# Substitutions in a minibinder against a glyoxalase-family protein

The target is a glyoxalase/fosfomycin resistance/dioxygenase domain-containing protein.

Target sequence: MDVLFITSVAAVVADPPLSRALFIDALGLPLEGEGDGYYSSGNVPGSRHFGLWPLSEAAQACFGTAEWPADRVVPQASIEFEVASPEAVAAAGDELSGAGFALVHAARTEPWGQTVARLLTADGLIVGISYAPVLHDVPEDRSSG

Starting minibinder: QSIEDLPEFLKNFEIDSSEDIDEVQETLKEFLEDFKDSKDKLKEFYDELQKFVQKELKKMKDYSLIFKLFRKVQKIFRLIEYYMQ

Predicted complex (target, then binder):
């Protein structure tokens, strides 16, 4: 597969209030959100997007469940890698499976047009392979506006 | 909340900021609570939400807004799918 860029990094958080105390209050990151939901910013240098992803929301994304499965390693972080097409996501999923990596879900096109496949590493990383066409058509000179 | 109110709400709602994404998500949760026991209403909700999100994503020029919308609406779509089962 040909990875174009790292589009998103997130800490997966089981205790959202404690995580906000670290990442927002102590580290001063400009993350925005509400309550115990998803907090994020595109203005943390070093990545295009950084977030605090509640574990329950990660479970919904990966498995369609309200809680993280008890028989799966609890993820600590998520990293999302962008590829050039929906077919490239599917091919990447097949390549990873052929190399012995177990996908949590194969390439799936979401209702908003993003195609994504995910795996969970033994070290507790959610790895996403993504094609999101809106991210490919955003010129840098238009990103301010 | 009536299912007939949803298309008019979404038609008139525009996302210009991160706060607008939080506002629309909270309103969508309210609609979802009213519709969770009706598969016909949930299907209409899903279809209307999909149209809205695709429309708004075409306008967006900021990666921060795009990713925030992805994460916020993914939760709503997954909840709709859960209640439709």
């Amino acid at each position: 597969m040909d990875v174009l860029f790292i589009t998103s990094v997130a800490a997966v958080v089981a205790d959202p209030p404690l995580s906000r105390a670290l990442f927002i209050d102590a580290l001063g990151l400009p993350l925005e959100g509400e309550g115990d939901g998803y907090y994020s910013s595109g203005n943390v240098p070093g990545s295009r997007h950084f977030g605090l992803w509640p574990l329950s929301e990660a479970a919904q994304a990966c498995f369609g469940t309200a809680e993280w499965p008890a028989d799966r390693v609890v993820p600590q972080a998520s990293i999302e890698f962008e590829v050039a097409s929906p077919e490239a996501v599917a091919a990447a999923g097949d390549e990873l499976s052929g190399a012995g990596f177990a996908l949590v879900h194969a390439a799936r096109t979401e209702p908003w047009g993003q195609t994504v496949a995910r795996l969970l590493t033994a070290d507790g990383l959610i790895v996403g392979i993504s094609y999101a066409p809106v991210l490919h058509d955003v010129p840098e000179d238009r990103s301010s506006g | 909340q009536s299912i007939e109110d949803l298309p008019e709400f979404l038609k008139n709602f525009e996302i210009d900021s991160s706060e607008d994404i939080d506002e629309v998500q909270e309103t969508l949760k309210e609609f979802l609570e009213d519709f969770k026991d009706s598969k016909d209403k949930l299907k209409e909700f899903y279809d209307e939400l999909q149209k809205f999100v695709q429309k708004e994503l075409k306008k967006m020029k900021d990666y921060s807004l795009i990713f925030k919308l992805f994460r916020k609406v993914q939760k709503i779509f997954r909840l709709i799918e859960y209640y439709m089962q």

All structures and binding outcomes here were predicted by computation, and none was measured experimentally.

## L57->Y, I66->F, F67->I and F70->L

Binder L57, I66 and F70 shared target V134, with F70 also reaching W112, while binder F67 lay against target T7, S8, H49 and L135. Predicted affinity decreased, and the variant could not be placed reliably. Reshaping so much hydrophobic surface probably spoiled the fit.

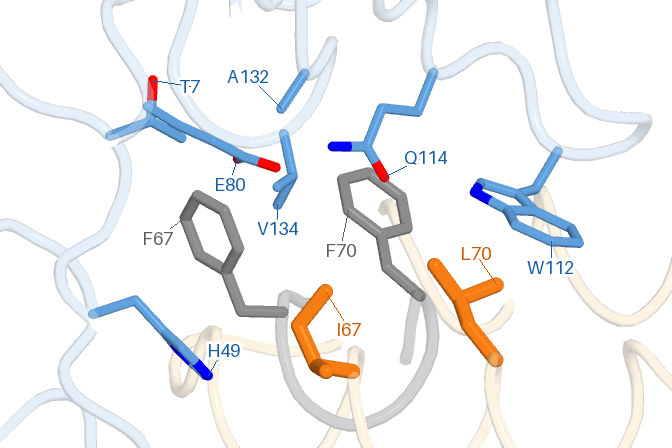
F67->I and F70->L near target H49, W112 and V134, with old side chains gray, new ones orange and target residues blue. Throughout, dashed lines are the polar contacts of just the one model drawn; the discussion ignores those that don't recur across predictions.

## D22->N, Y63->V and F67->H

Binder D22 sat near the like-charged target E34, Y63 hydrogen-bonded to target R48 and L135, and F67 covered target H49. Predicted affinity was essentially unchanged. N22 hydrogen-bonded to E34, but V63 lacked the tyrosine's bonds, so gains and losses may have canceled.

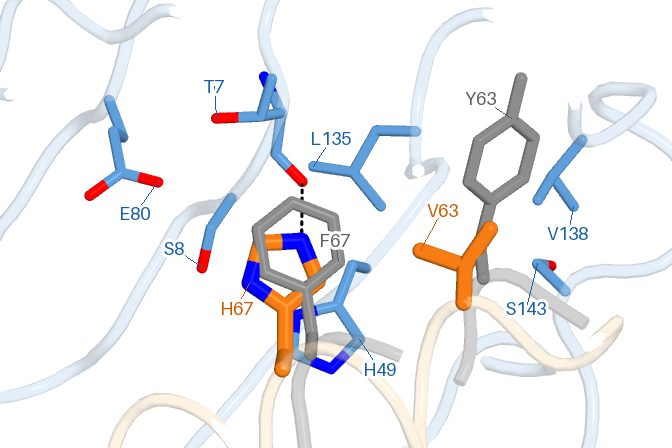
Y63->V and F67->H near target H49, L135 and V138.

## Y63->V

Besides its hydrogen bonds, binder Y63 rested against target R48, L135 and V138. Valine alone left predicted binding about the same. It still touched those residues, suggesting that packing mattered more here than the bonds.

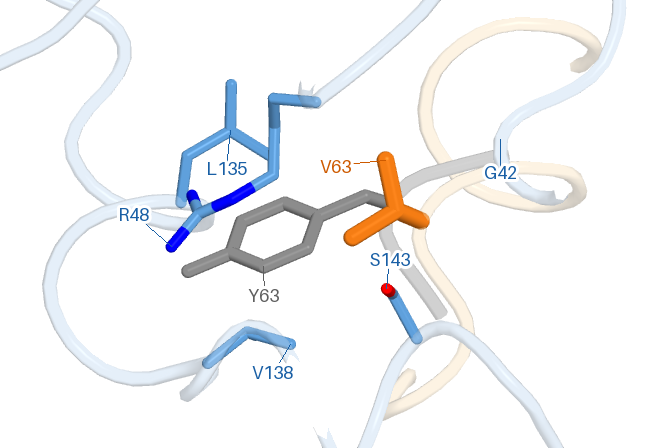
Y63->V beside target R48, L135 and V138.

## F77->N

Binder F77 leaned on target P111 and W112. Asparagine was predicted to destabilize the complex, and no dependable pose emerged. A small amide is probably a poor partner for these nonpolar rings.

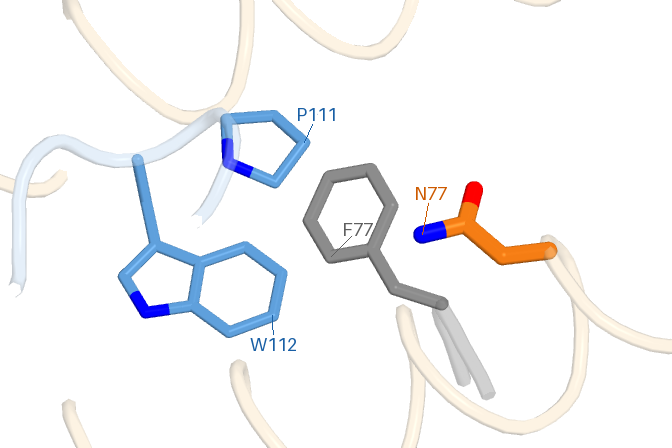
F77->N beside target P111 and W112.

## Q74->M

Binder Q74 touched target W112. The variant was expected to be a weaker binder, and its placement was uncertain. Methionine normally suits an aromatic neighbor, so the contacts offered no explanation.

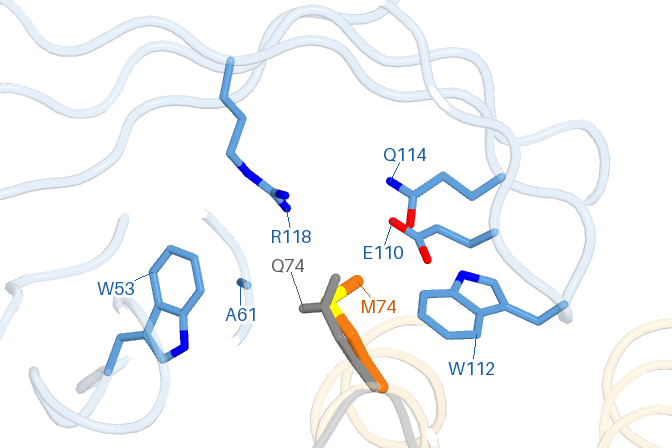
Q74->M near target A61 and W112, with the variant laid onto the earlier design's pose.

## Y46->V

The ring of binder Y46 met target P111. Valine was predicted to diminish binding, with no well-defined pose. It may have been too short to reach the proline.

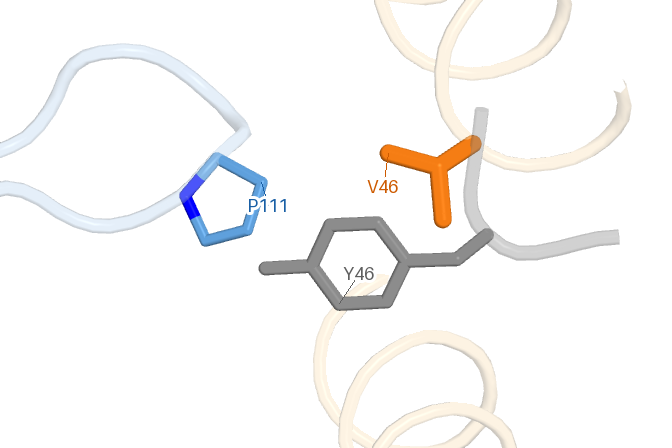
Y46->V beside target P111.

## K61->W, D62->Y, Q74->F and K75->H

Binder loop residues K61 and D62 had little or no target contact, Q74 touched target W112, and K75 formed a salt bridge with target E57. Predicted affinity decreased sharply, leaving no reliable pose. Added bulk or the removed charge pair could have been responsible.

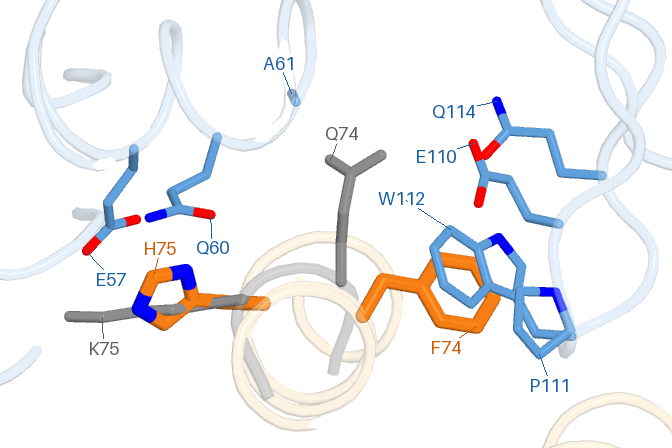
Q74->F and K75->H near target E57 and W112, with the variant laid onto the earlier design's pose.

## D22->N, S64->D and K68->Y

Binder D22 faced target E34, S64 hydrogen-bonded to the backbone of target G42, and K68 only grazed target E32. The variant was expected to be a much stronger binder and became the current lead.

D64 kept the backbone bond and added one to target H49, Y68 settled against target G33 and Y38, and N22 met E34 without charge repulsion. Binder Y63 also shifted toward target F5 and T7. Together these changes probably anchored this side of the interface, though their individual shares are unknown.

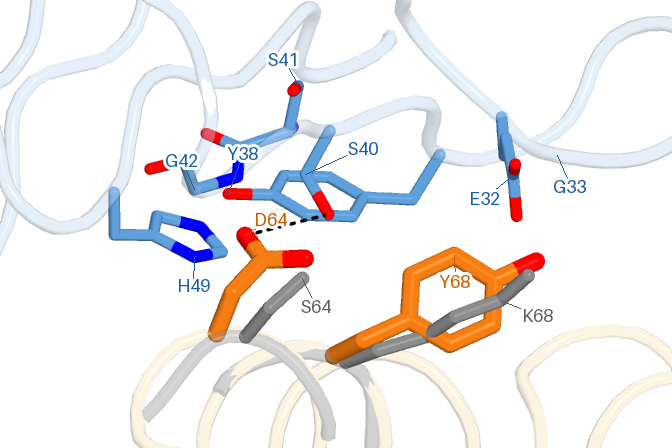
S64->D and K68->Y near target Y38, G42 and H49.

## S18->K

Binder S18 hydrogen-bonded to target E32. Lysine was predicted to boost binding and was carried forward. It ran along E32 and bonded to both the side chain and backbone of target S40. Its reach, and perhaps its positive charge, suited this acidic edge.

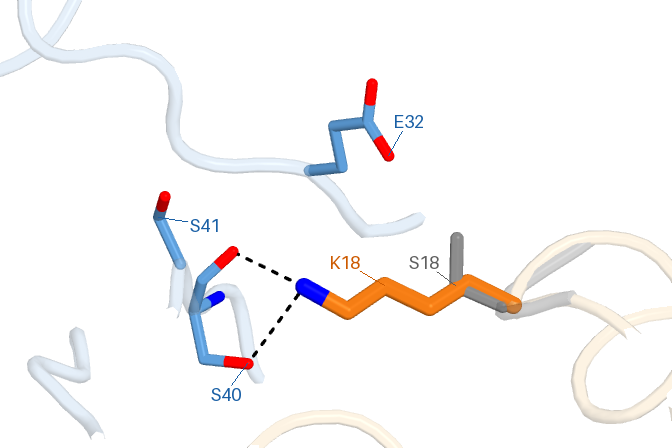
S18->K near target E32 and S40.

## K61->R, F67->H and Q74->M

Binder K61 brushed target V138 and F67 covered target H49. Q74 now touched target A61 and W112 and bonded to the E57 backbone. The combination was expected to reduce affinity greatly. With no trustworthy pose, the cause remained unclear.

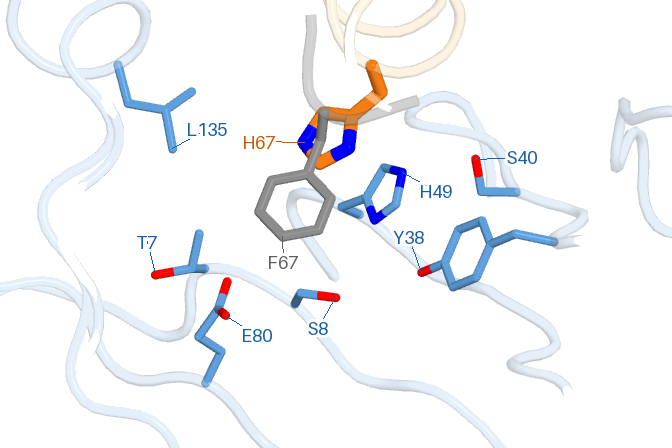
F67->H near target T7, S8 and H49.

## Q74->M

Binder Q74, with its bond to the target E57 backbone, was replaced alone. Predicted affinity held steady, and the current lead stayed. Methionine contacted target E57, Q60, A61 and W112, perhaps trading the bond for packing. The same substitution had hurt the starting design, so its effect depended on context.

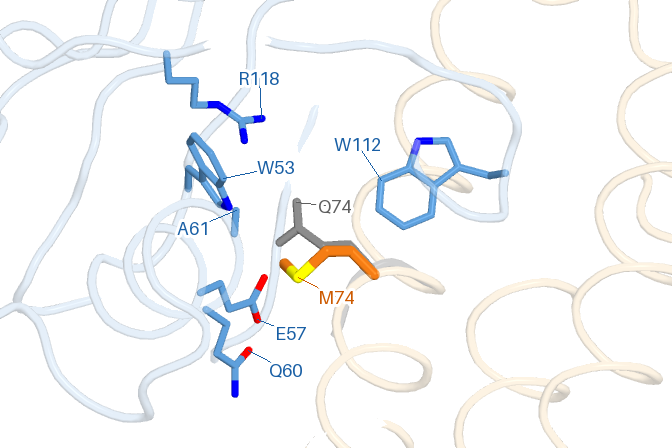
Q74->M among target E57, Q60, A61 and W112.

## Y63->F, F70->Y, R71->Q and L79->E

Binder Y63 bonded to the target T7 backbone, F70 spanned target W112 to L135, R71 paired with target E80, and L79 skimmed target Q60. These substitutions were predicted to destabilize the complex. F63 lost the hydrogen bond, Y70 lost V134 and L135, and Q71 lost the salt bridge. Any of these losses might have contributed.

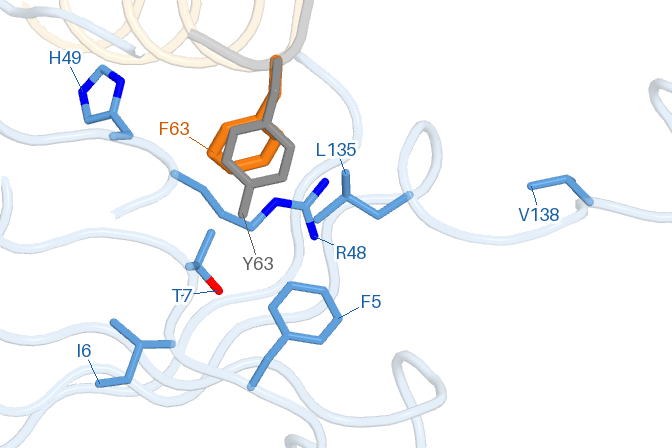
Y63->F near target F5, T7 and H49.

## L57->E, D64->N, K75->D and L79->M

Binder L57 touched target W112 and V134, D64 bonded to target S40 and H49, K75 paired with target E57, and L79 was peripheral. Predicted affinity decreased steeply, and the binder's position became uncertain. Placing acids against a hydrophobic patch and beside E57 was plausibly costly, as was neutralizing D64.

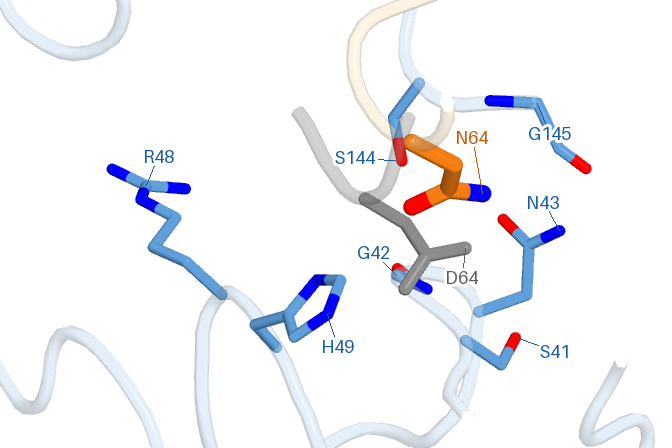
D64->N near target S41, G42 and H49.

## F67->H

Binder F67 lay against target T7, S8, H49 and L135. Histidine alone made little difference to predicted binding. It stayed against H49 and hydrogen-bonded to S8, possibly offsetting the reduced packing.

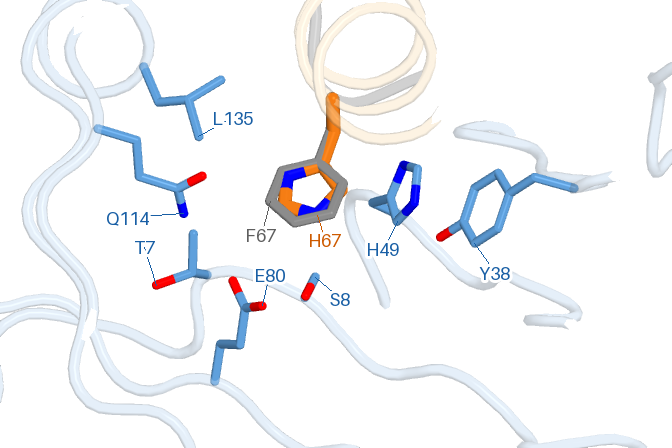
F67->H near target S8 and H49.

## Y82->N

Binder Y82 had no persistent target contact. The variant was expected to bind about as well as the current lead. N82 only grazed target G64, consistent with a peripheral position.

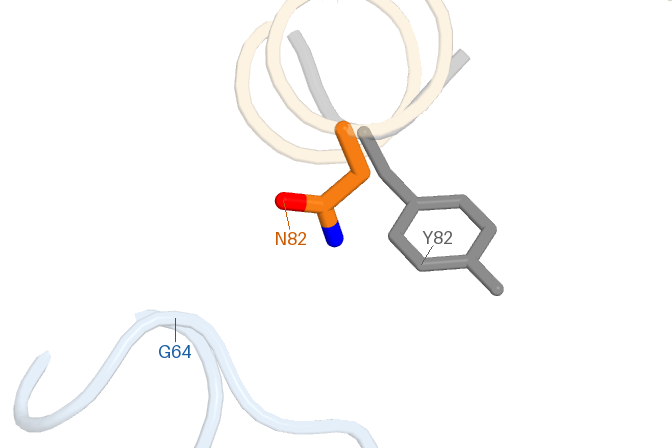
Y82->N near target G64.

## F70->M, V73->S, Q74->M and K75->L

Binder F70, V73 and Q74 all touched target W112, while K75 formed its salt bridge with target E57. Predicted affinity increased, and this variant became the current lead.

M70 and M74 both met W112, M74 also reached target Q60 and A61, and L75 rested against E57, while S73 scarcely touched the tryptophan. Flexible methionines may have fitted around W112 better. However, M74 alone had not helped and several contacts disappeared, so the source of the gain was uncertain.

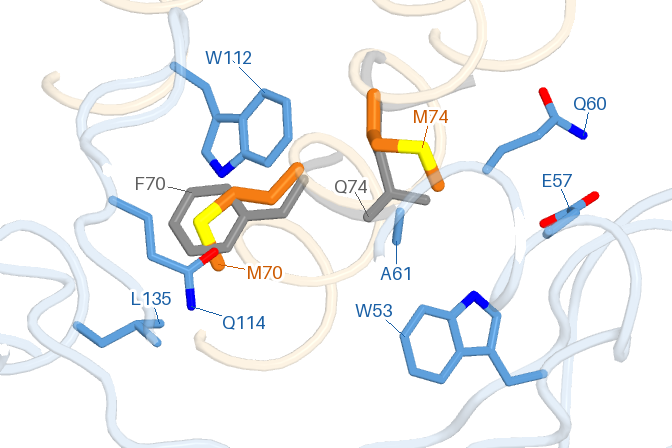
Q74->M and F70->M near target Q60, A61 and W112.

## K61->R

Binder K61 made glancing contact with target V138. Arginine left predicted affinity unchanged and engaged no more closely. Thus K61->R, F67->H and Q74->M had each been tolerated alone, although K61->R was tested on a later lead. Their large predicted loss together suggested that effects need not add up.

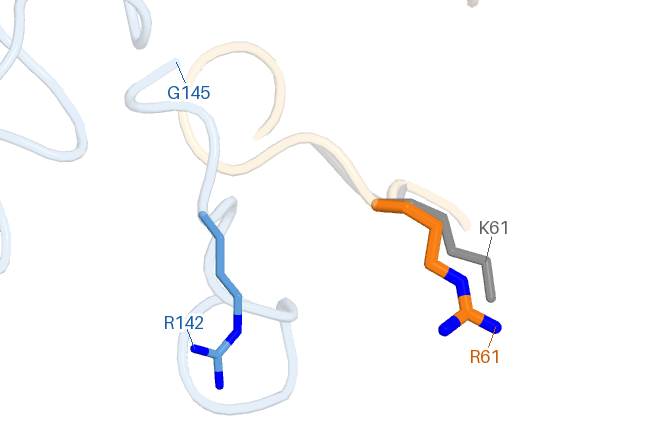
K61->R near target R142 and G145.

## Q50->V, D64->T, F67->L and F77->W

Binder Q50 bonded to the target P111 backbone, D64 bonded to target S40 and H49, F67 covered target S8 and H49, and F77 met target P111 and W112. The variant was expected to be a far weaker binder. V50 lost its hydrogen bond, T64 lost S40, L67 left S8, and W77 no longer touched W112. Weakening both sides of the interface at once probably explained the drop.

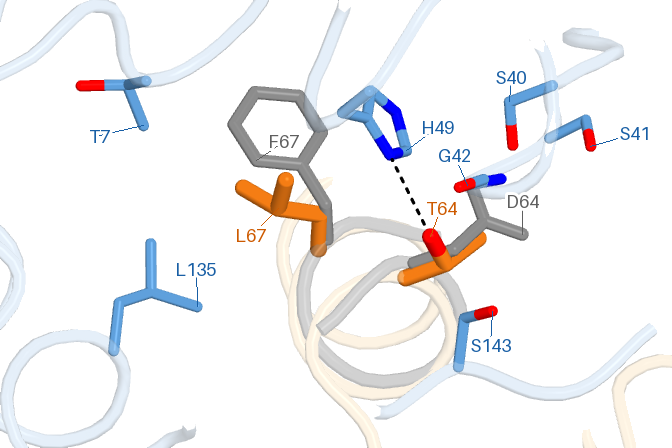
D64->T and F67->L near target S40, G42 and H49.

## Y83->L

Binder Y83 made no lasting contact with the target. Leucine had no appreciable effect on predicted binding, probably because it too stayed clear of the interface.

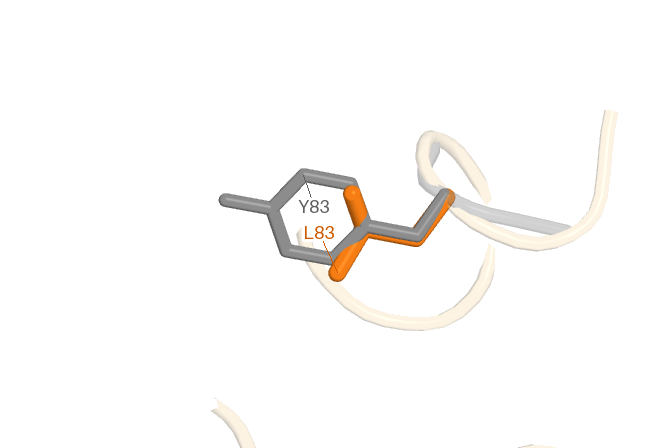
Y83->L, with no target residue close enough to be drawn.

## The final design

The best design retained S18->K, D22->N, S64->D, K68->Y, F70->M, V73->S, Q74->M and K75->L. It was expected to be a much stronger binder than the start, and its interface was modeled with confidence.

Final sequence: QSIEDLPEFLKNFEIDSKEDINEVQETLKEFLEDFKDSKDKLKEFYDELQKFVQKELKKMKDYDLIFYLMRKSMLIFRLIEYYMQ

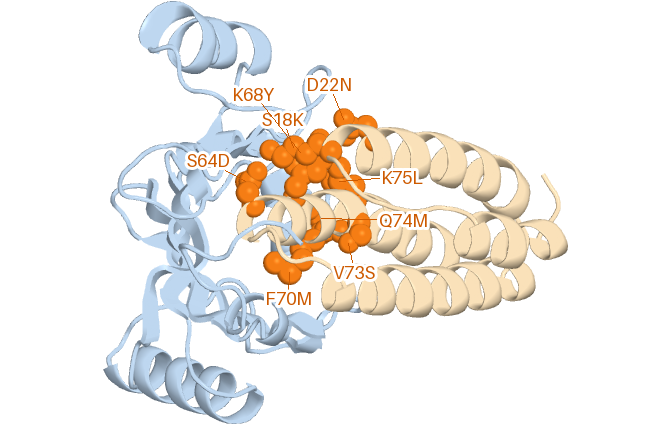
The final complex, with the target pale blue, the binder pale orange and side chains that differ from the start as orange spheres.

## What the predictions favored

Target P111 and W112 called for broad, largely nonpolar cover. Aromatic rings at binder 46 and 77 had the clearest support, since replacing either alone with a small residue lowered predicted affinity. Binder L57, M70 and M74 added packing, while Q50 and Q54 bonded to the P111 backbone.

Along target E32 to H49, the predictions favored a long, basic side chain at binder 18. They also favored a neutral amide at 22, aspartate at 64 and tyrosine at 68, tested as a group. Binder 63 tolerated valine in the starting design, and 67 accepted histidine on its own. The salt bridges from binder R71 and R78 to target E80 and E110 remained in the final design, whereas the one from K75 proved dispensable. Single substitutions at binder 61, 82 and 83 changed little.

The predictions argued against shrinking the rings beside target P111. More tentatively, because the evidence came from combined substitutions, they disfavored replacing binder D64 or R71 and placing acids opposite target V134 or E57. Even individually tolerated substitutions needed checking in combination.